Minibinder substitutions against a DUF3168 domain-containing protein

The target is a DUF3168 domain-containing protein from Paracoccaceae.

Target sequence: MSRPAFRAMARAALAADVRMSALTMISAWASNISASELPVIGVVTPQERSQAQTLEDFEKSTLLQIVVKRLGAEDLEDVLDADADAIEACIVAAFLQAGFRCLPEDTTFTLNGEGEQKIGTVLVSFRVTWFRSL

Starting binder sequence: SVEEKREELRSFVSPLKAFLIKNGAYEIVQEILGADPKSEEFKKAVERLEKIDPDVAEVIREIFS

Backbone model:
């Protein structure tokens, strides 16, 4: 099972979730997303570690990240909190059902307050552990 | 064997079926499963799938590599 497989599984889970399916899924995360494109959700797998267990067996640890970017006002923090909760629930459930150990790691919130509206980002990180035999 | 690779693909796709039907990819995956992996039909089907879901196309390429 590869990083593209984990991204596809995550996208399918997000698309099936009643809350997260309302956001526009982007296939590649870009740092310069215009305000007219928000809200967006994206899936990235930016890192993977391998550790040998034996000469033939490797433990893989894949970082899976779900990123949401929204425009909002005074309640933006509460909205992003709810996004993080929904993402965690649907991703963990989907990966458990598929037989993968998927654990939440970090959740990071960023807010930029310029003009009359805020732009907020939540990054929800998961560690997917799996084994590969040669 | 080709049959082992096809079974691996079926196992991967099975939990994604509803999502793939919704985005139009499911029929293309069925065409890929029914085609000789060395054929032009297989190659063209994977190329069509890539325009809809490039990650699933990459998984198929890895399985049948």
């Amino acid at each position: 099972m590869s990083r593209p497989a984990f991204r596809a599984m995550a996208r399918a889970a997000l698309a099936a979730d009643v809350r997260m399916s309302a956001l526009t899924m982007i296939s590649a995360w870009a740092s310069n997303i215009s305000a007219s494109e928000l809200p967006v959700i994206g899936v990235v797998t930016p890192q993977e570690r391998s550790q040998a267990q034996t000469l033939e067996d490797f433990e893989k640890s894949t970082l899976l990240q779900i990123v949401v970017k929204r425009l909002g006002a005074e309640d933006l923090e509460d909205v992003l909190d709810a996004d993080a909760d929904a993402i965690e629930a649907c991703i963990v459930a989907a990966f458990l059902q598929a037989g993968f150990r998927c654990l939440p790691e970090d959740t990071t919130f960023t807010l930029n307050g310029e003009g009359e509206q805020k732009i907020g980002t939540v990054l929800v990180s998961f560690r997917v552990t799996w084994f590969r035999s040669l | 064997s080709v049959e082992e690779k096809r079974e691996e693909l079926r196992s991967f796709v099975s939990p994604l079926k509803a999502f793939l039907i919704k985005n139009g990819a499911y029929e293309i995956v069925q065409e890929i499963l029914g085609a000789d992996p060395k054929s032009e039909e297989f190659k063209k089907a994977v190329e069509r799938l890539e325009k809809i879901d490039p990650d699933v196309a990459e998984v198929i390429r890895e399985i049948f590599s």

All structures and binding effects described here come from computation, and none is an experimental measurement.

1. Changing aspartate 55 to alanine, in helix 4 of the binder, is predicted to diminish binding sharply. Asp55 lies against the target's Pro4, Arg7 and Arg11 and forms salt bridges with both arginines. Alanine has no charge to offer them, which probably explains why the mutant cannot be placed reliably on the target. The starting sequence remains the working design.

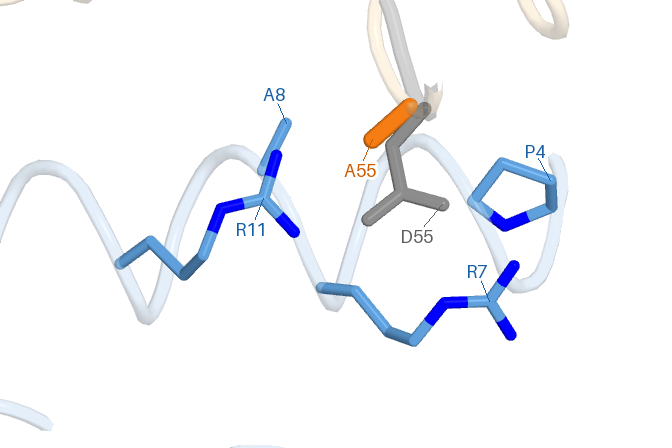
Aspartate 55 to alanine, overlaid on the earlier pose near target Pro4, Arg7 and Arg11, with the old side chain in gray, the new one in orange and target residues in blue. Only one of the repeated predictions is pictured each time, with dashes for its possible hydrogen bonds; some don't hold up in repeat predictions, and the text doesn't count them.

2. With valine 59 to isoleucine, also in helix 4, the binder is expected to be much weaker. Val59 rests on the target's Pro4 and Ala5, whereas the mutant has no dependable binding mode. Isoleucine is similarly hydrophobic and only one carbon larger, so the space here may be tight. Val59 stays.

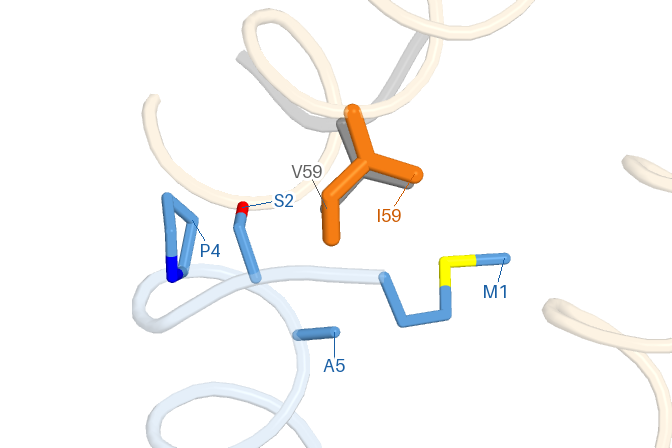
Valine 59 to isoleucine, with target Met1, Ser2, Pro4 and Ala5.

3. Aspartate 53 to glutamate, in a binder loop, outperforms the working design in silico. Both acids form a salt bridge with the target's Arg11, so the contacts alone do not explain the gain. The longer glutamate may reach the arginine with less strain. Glu53 enters the working design.

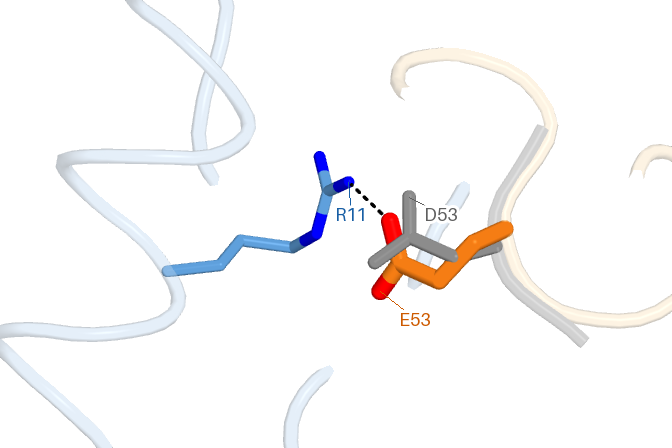
Aspartate 53 to glutamate, with target Arg11.

4. Proline 15 to leucine and leucine 16 to isoleucine, both in helix 1, together give a better predicted binder. Pro15 has no consistent partner, while Leu15 reaches the target's Ala98. Ile16 keeps the contact that Leu16 makes with target Met9 and adds target Ala12. Wider nonpolar contact could account for the gain, as could removing a proline from a helix, but neither substitution can be credited separately. Both are carried forward.

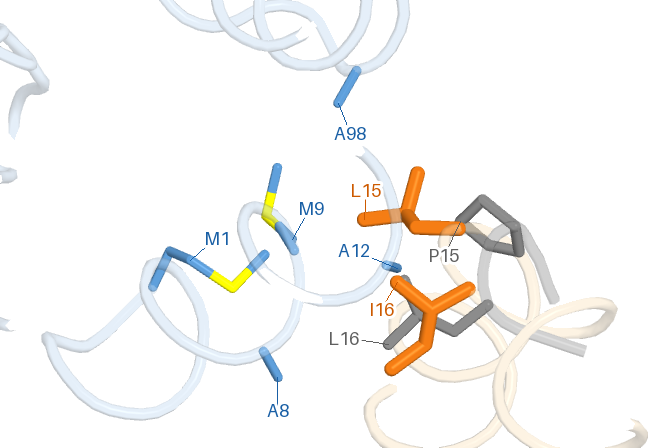
Proline 15 to leucine and leucine 16 to isoleucine, with target Met9, Ala12 and Ala98.

5. Aspartate 55 to serine is computed to be highly unfavorable. The model no longer settles on a complex. Serine can form hydrogen bonds, but it is short and neutral, and apparently cannot replace a carboxylate paired with the target's Arg7 and Arg11. The working design keeps Asp55.

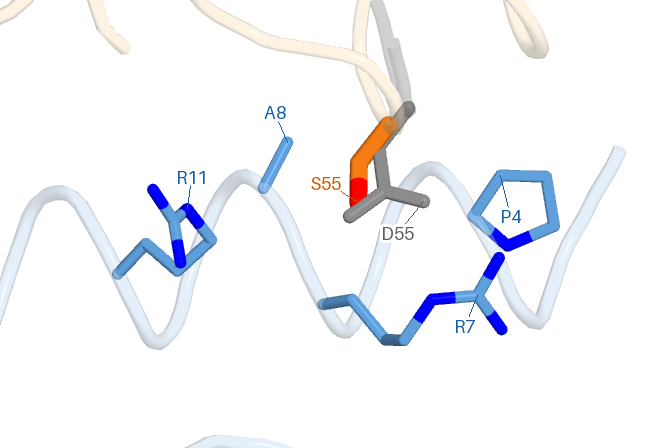
Aspartate 55 to serine, with target Pro4, Arg7, Ala8 and Arg11.

6. The mutant carrying isoleucine 16 to threonine is a far poorer predicted binder. Ile16 sits against the target's Met9 and Ala12, and with threonine the binder's position becomes uncertain. Threonine is branched like isoleucine but is smaller and carries a hydroxyl, a likely mismatch for this nonpolar patch. Ile16 is retained.

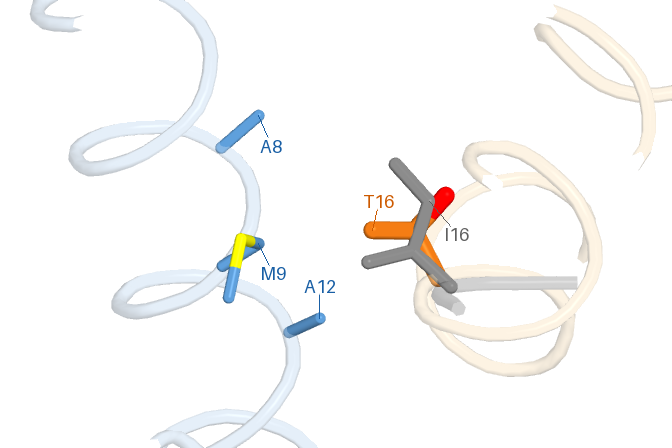
Isoleucine 16 to threonine, with target Ala8, Met9 and Ala12.

7. Glutamate 53 to valine underperforms in silico by a wide margin. The salt bridge from this position to target Arg11 disappears, and valine finds no lasting partner. The binder's Asp55 also loses its close packing with target Pro4 and Arg11, suggesting that the loop acid helps seat its neighbor. A new hydrogen bond from binder Lys22 to the backbone of target Ala15 evidently does not compensate. Glu53 stays.

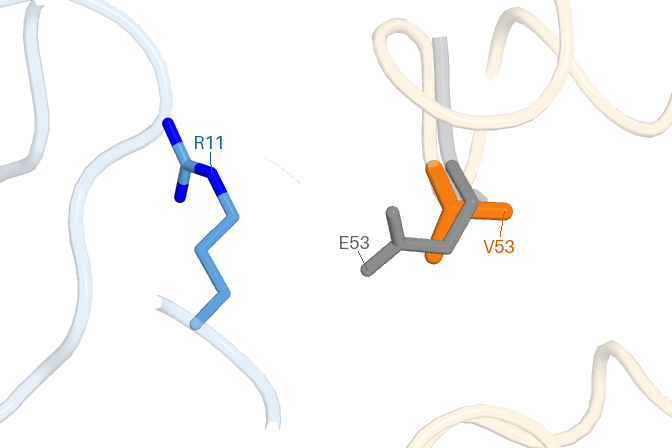
Glutamate 53 to valine, with target Arg11.

8. Substituting phenylalanine 19 to alanine in helix 1 is predicted to diminish binding. The ring spans the target's Arg11, Ala12 and Ala15, of which alanine touches only Ala12. The binder's Ile16 picks up target Ala8, but its Glu53 loses the salt bridge to Arg11. The ring may therefore both cover surface and help position the arginine. The working design is unchanged.

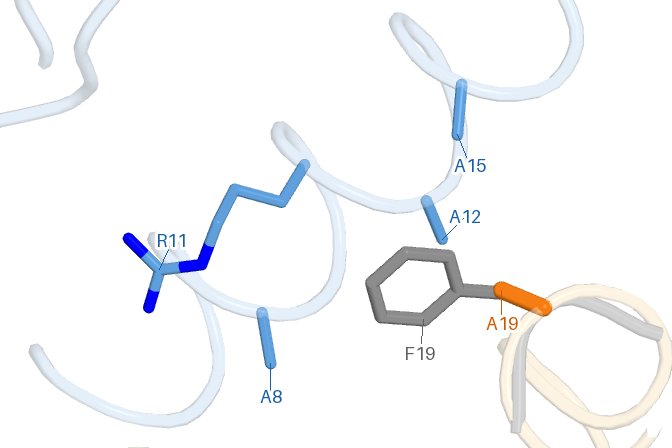
Phenylalanine 19 to alanine, with target Ala8, Arg11, Ala12 and Ala15.

9. Phenylalanine 12 to asparagine, earlier in helix 1, is expected to make a much weaker binder. Phe12 lies against the target's Met1 and Ala5, and the mutant yields no trustworthy complex. A small polar amide is probably a poor replacement for a broad hydrophobic ring beside these nonpolar side chains. Phe12 is kept.

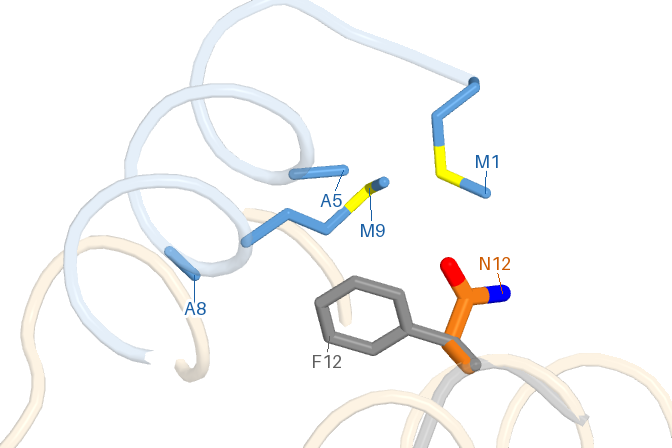
Phenylalanine 12 to asparagine, overlaid on the earlier pose near target Met1, Ala5, Ala8 and Met9.

10. In helix 4, glutamate 62 to valine is computed to be unfavorable. Glu62 forms a hydrogen bond with the target's Ser2, which valine cannot do through its side chain. Val62 instead touches target Met1, as does the binder's Val59, while its Phe12 loses that methionine. Trading a hydrogen bond for rearranged nonpolar contacts seems to be a net loss, and Glu62 remains.

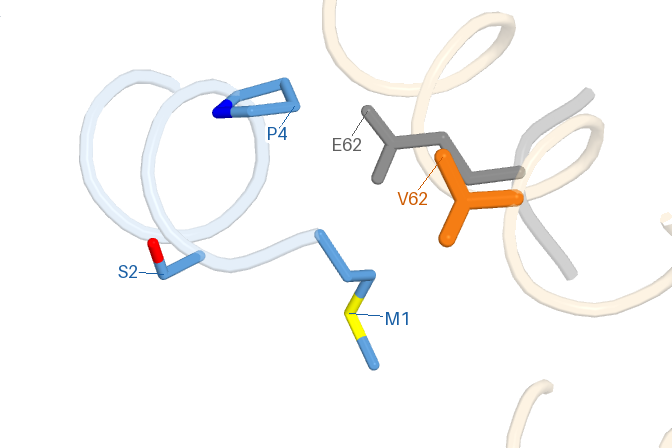
Glutamate 62 to valine, with target Met1, Ser2 and Pro4.

11. Combining phenylalanine 12 to arginine with glutamate 62 to leucine gives a far poorer predicted binder. No reliable arrangement of the two proteins emerges. Arginine brings a charge to the position facing target Met1 and Ala5, and leucine removes the group that hydrogen bonds to target Ser2. Either could be responsible, and neither is adopted.

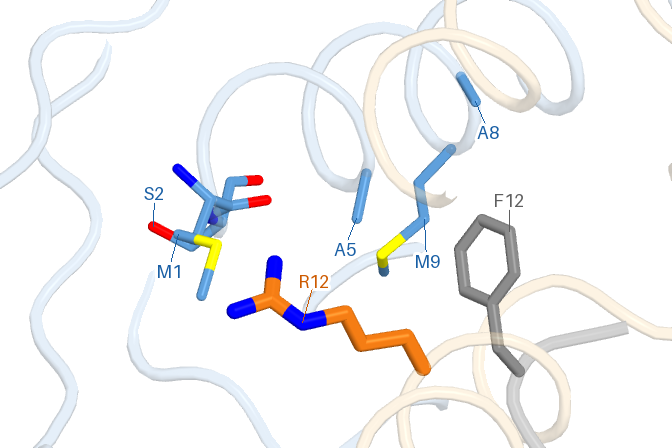
Phenylalanine 12 to arginine, with target Met1, Ser2, Ala5, Ala8 and Met9.

12. Binding is predicted to diminish greatly with glutamate 53 to tryptophan. The mutant has no well-defined position on the target. Like valine, tryptophan cannot form the salt bridge to target Arg11, so the missing negative charge is the simplest explanation, although its bulk may also interfere. The working design keeps Glu53.

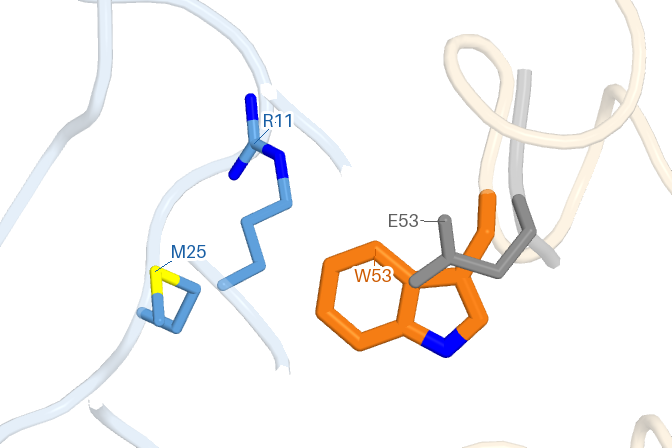
Glutamate 53 to tryptophan, with target Arg11 and Met25.

13. Valine 59 to arginine underperforms heavily in silico. A long, charged side chain replaces the compact one that meets target Pro4 and Ala5, and the model cannot place the binder with any certainty. Crowding would fit both this result and the one for isoleucine, and a positive charge near the target's arginines may add to the cost. Val59 is retained.

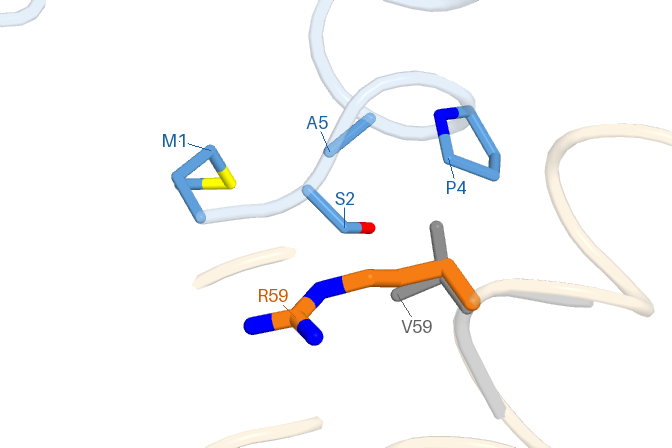
Valine 59 to arginine, overlaid on the earlier pose near target Met1, Ser2, Pro4 and Ala5.

14. With phenylalanine 19 to leucine, the mutant is expected to be a weaker binder. Leucine still touches the target's Arg11 and Ala12 but no longer reaches its Ala15. As in the alanine mutant, binder Ile16 gains a contact with target Ala8. Hydrophobicity alone appears insufficient here, and the reach or flat face of the ring probably matters. Phe19 stays.

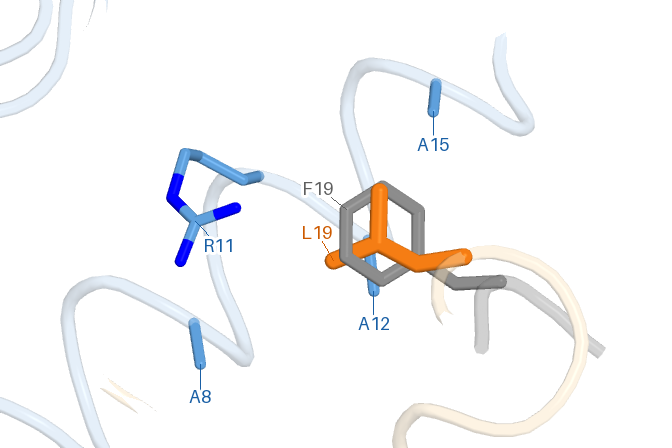
Phenylalanine 19 to leucine, with target Ala8, Arg11, Ala12 and Ala15.

15. Glutamate 53 to aspartate together with valine 59 to alanine is computed to be strongly unfavorable. Asp53 preserves the salt bridge to target Arg11. Ala59 still touches target Ala5 but loses target Pro4, which the binder's Glu62 now contacts. The return to aspartate undoes an earlier gain, and alanine probably underfills the space that valine occupies, though their shares of the loss are unknown. Neither is carried forward.

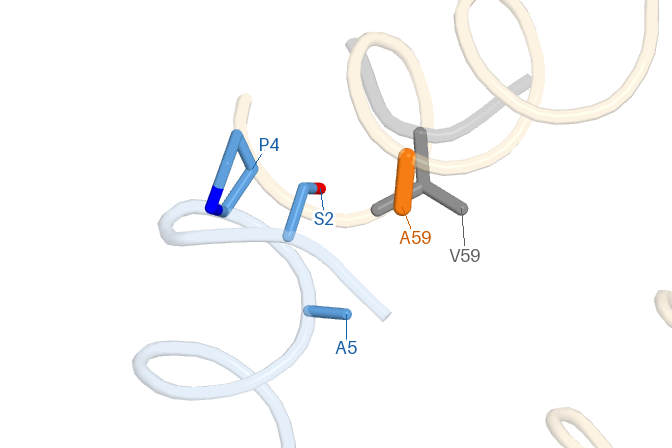
Valine 59 to alanine, with target Ser2, Pro4 and Ala5.

16. Leucine 15 to glutamate plus phenylalanine 19 to tyrosine makes a poorer predicted binder. Glu15 still touches target Ala98, and Tyr19 still covers target Arg11, Ala12 and Ala15, so the contacts offer no explanation. Both substitutions add polar groups to a largely nonpolar contact, where shedding their water may be costly. The working design keeps Leu15 and Phe19.

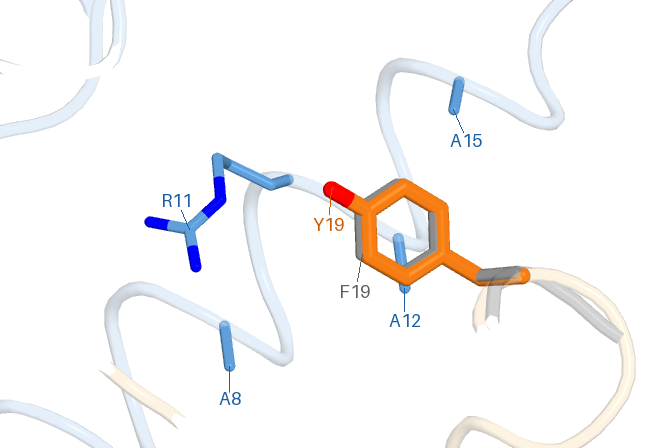
Phenylalanine 19 to tyrosine, with target Ala8, Arg11, Ala12 and Ala15.

17. The pairing of phenylalanine 19 to glutamine and aspartate 55 to alanine is expected to bind far more weakly. It removes both the ring lying against target Arg11 and the acid bridging target Arg7 and Arg11, and no credible complex results. Ala55 alone has a similarly severe effect in the starting sequence, so this mutant says little about glutamine. Both are discarded.

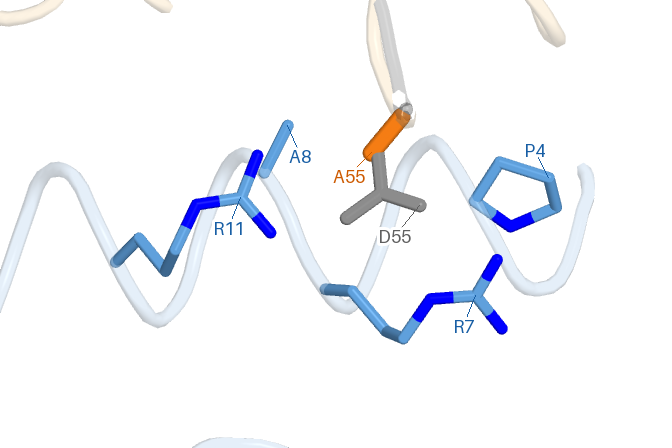
Aspartate 55 to alanine, overlaid on the earlier pose near target Pro4, Arg7, Ala8 and Arg11.

18. A mutant with glutamate 53 to lysine and valine 56 to leucine greatly underperforms the working design in silico. Its binding mode is unresolved. Lysine puts a positive charge where an acid pairs with target Arg11, making repulsion a plausible cause. Val56, in helix 4, only grazes target Ala8, and the effect of enlarging it cannot be separated from the charge reversal. Neither substitution is kept.

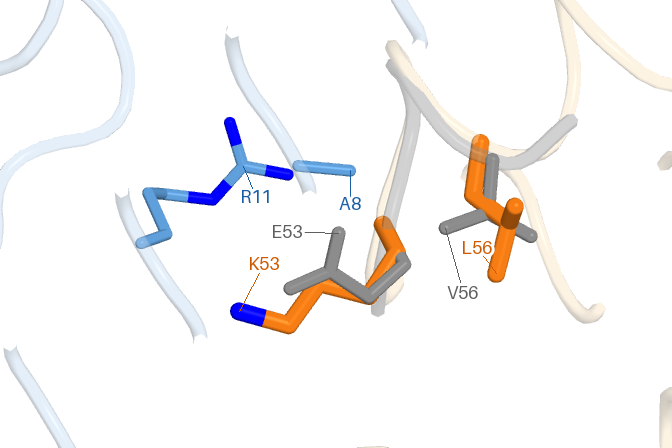
Glutamate 53 to lysine and valine 56 to leucine, overlaid on the earlier pose near target Ala8 and Arg11.

19. Phenylalanine 12 to tryptophan, combined with valine 59 to leucine, is predicted to diminish binding severely. The model finds no convincing fit to the target. Both original residues touch target Ala5, with Phe12 also meeting Met1 and Val59 meeting Pro4. Enlarging both may overfill this region, although either could be enough. The working design is unchanged.

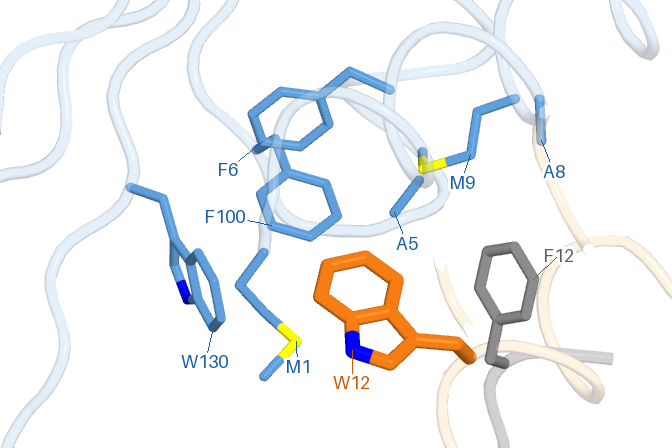
Phenylalanine 12 to tryptophan, with target Met1, Ala5, Phe6, Ala8, Met9, Phe100 and Trp130.

The best design overall is mutant 4, which carries aspartate 53 to glutamate, proline 15 to leucine and leucine 16 to isoleucine. It is a far better predicted binder than the starting sequence, and its interface is modelled with confidence.

Final binder sequence: SVEEKREELRSFVSLIKAFLIKNGAYEIVQEILGADPKSEEFKKAVERLEKIEPDVAEVIREIFS

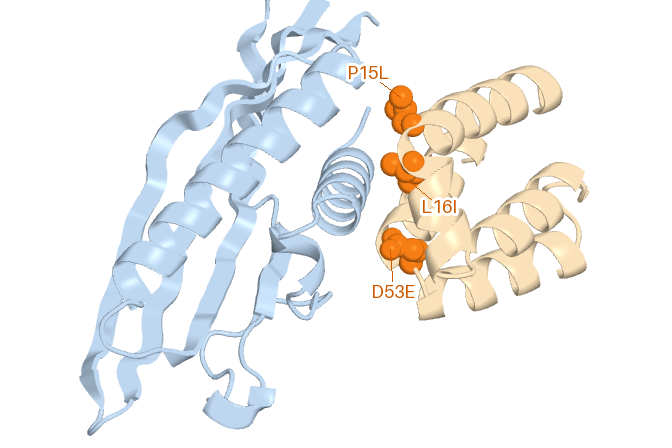
The final complex, with the target in pale blue, the binder in pale orange and the side chains that differ from the start as orange spheres.

Against this target, the predictions favor a binder that pairs acids with Arg7 and Arg11 and fits nonpolar side chains closely along the same N-terminal helix. On the binder, Asp55 serves both arginines, and Glu53 is preferred over aspartate as a further partner for Arg11. Glu62 supplies a hydrogen bond to target Ser2. Glu58 rests against target Pro4, but its preferences are untested.

For the nonpolar contacts, the predictions favor phenylalanine at binder position 12, against target Met1 and Ala5, and at position 19, across target Arg11, Ala12 and Ala15. Leu15 and Ile16 are favored as a pair, covering target Ala98, Met9 and Ala12. Position 59 appears to need the compact shape of valine against target Pro4 and Ala5, since even isoleucine is strongly disfavored.

The changes to avoid, on these predictions, are removing the negative charge at binder position 53 or 55, placing polar side chains at 12 or 16, shrinking Phe19, enlarging Val59 and exchanging the hydrogen bond at 62 for a nonpolar contact.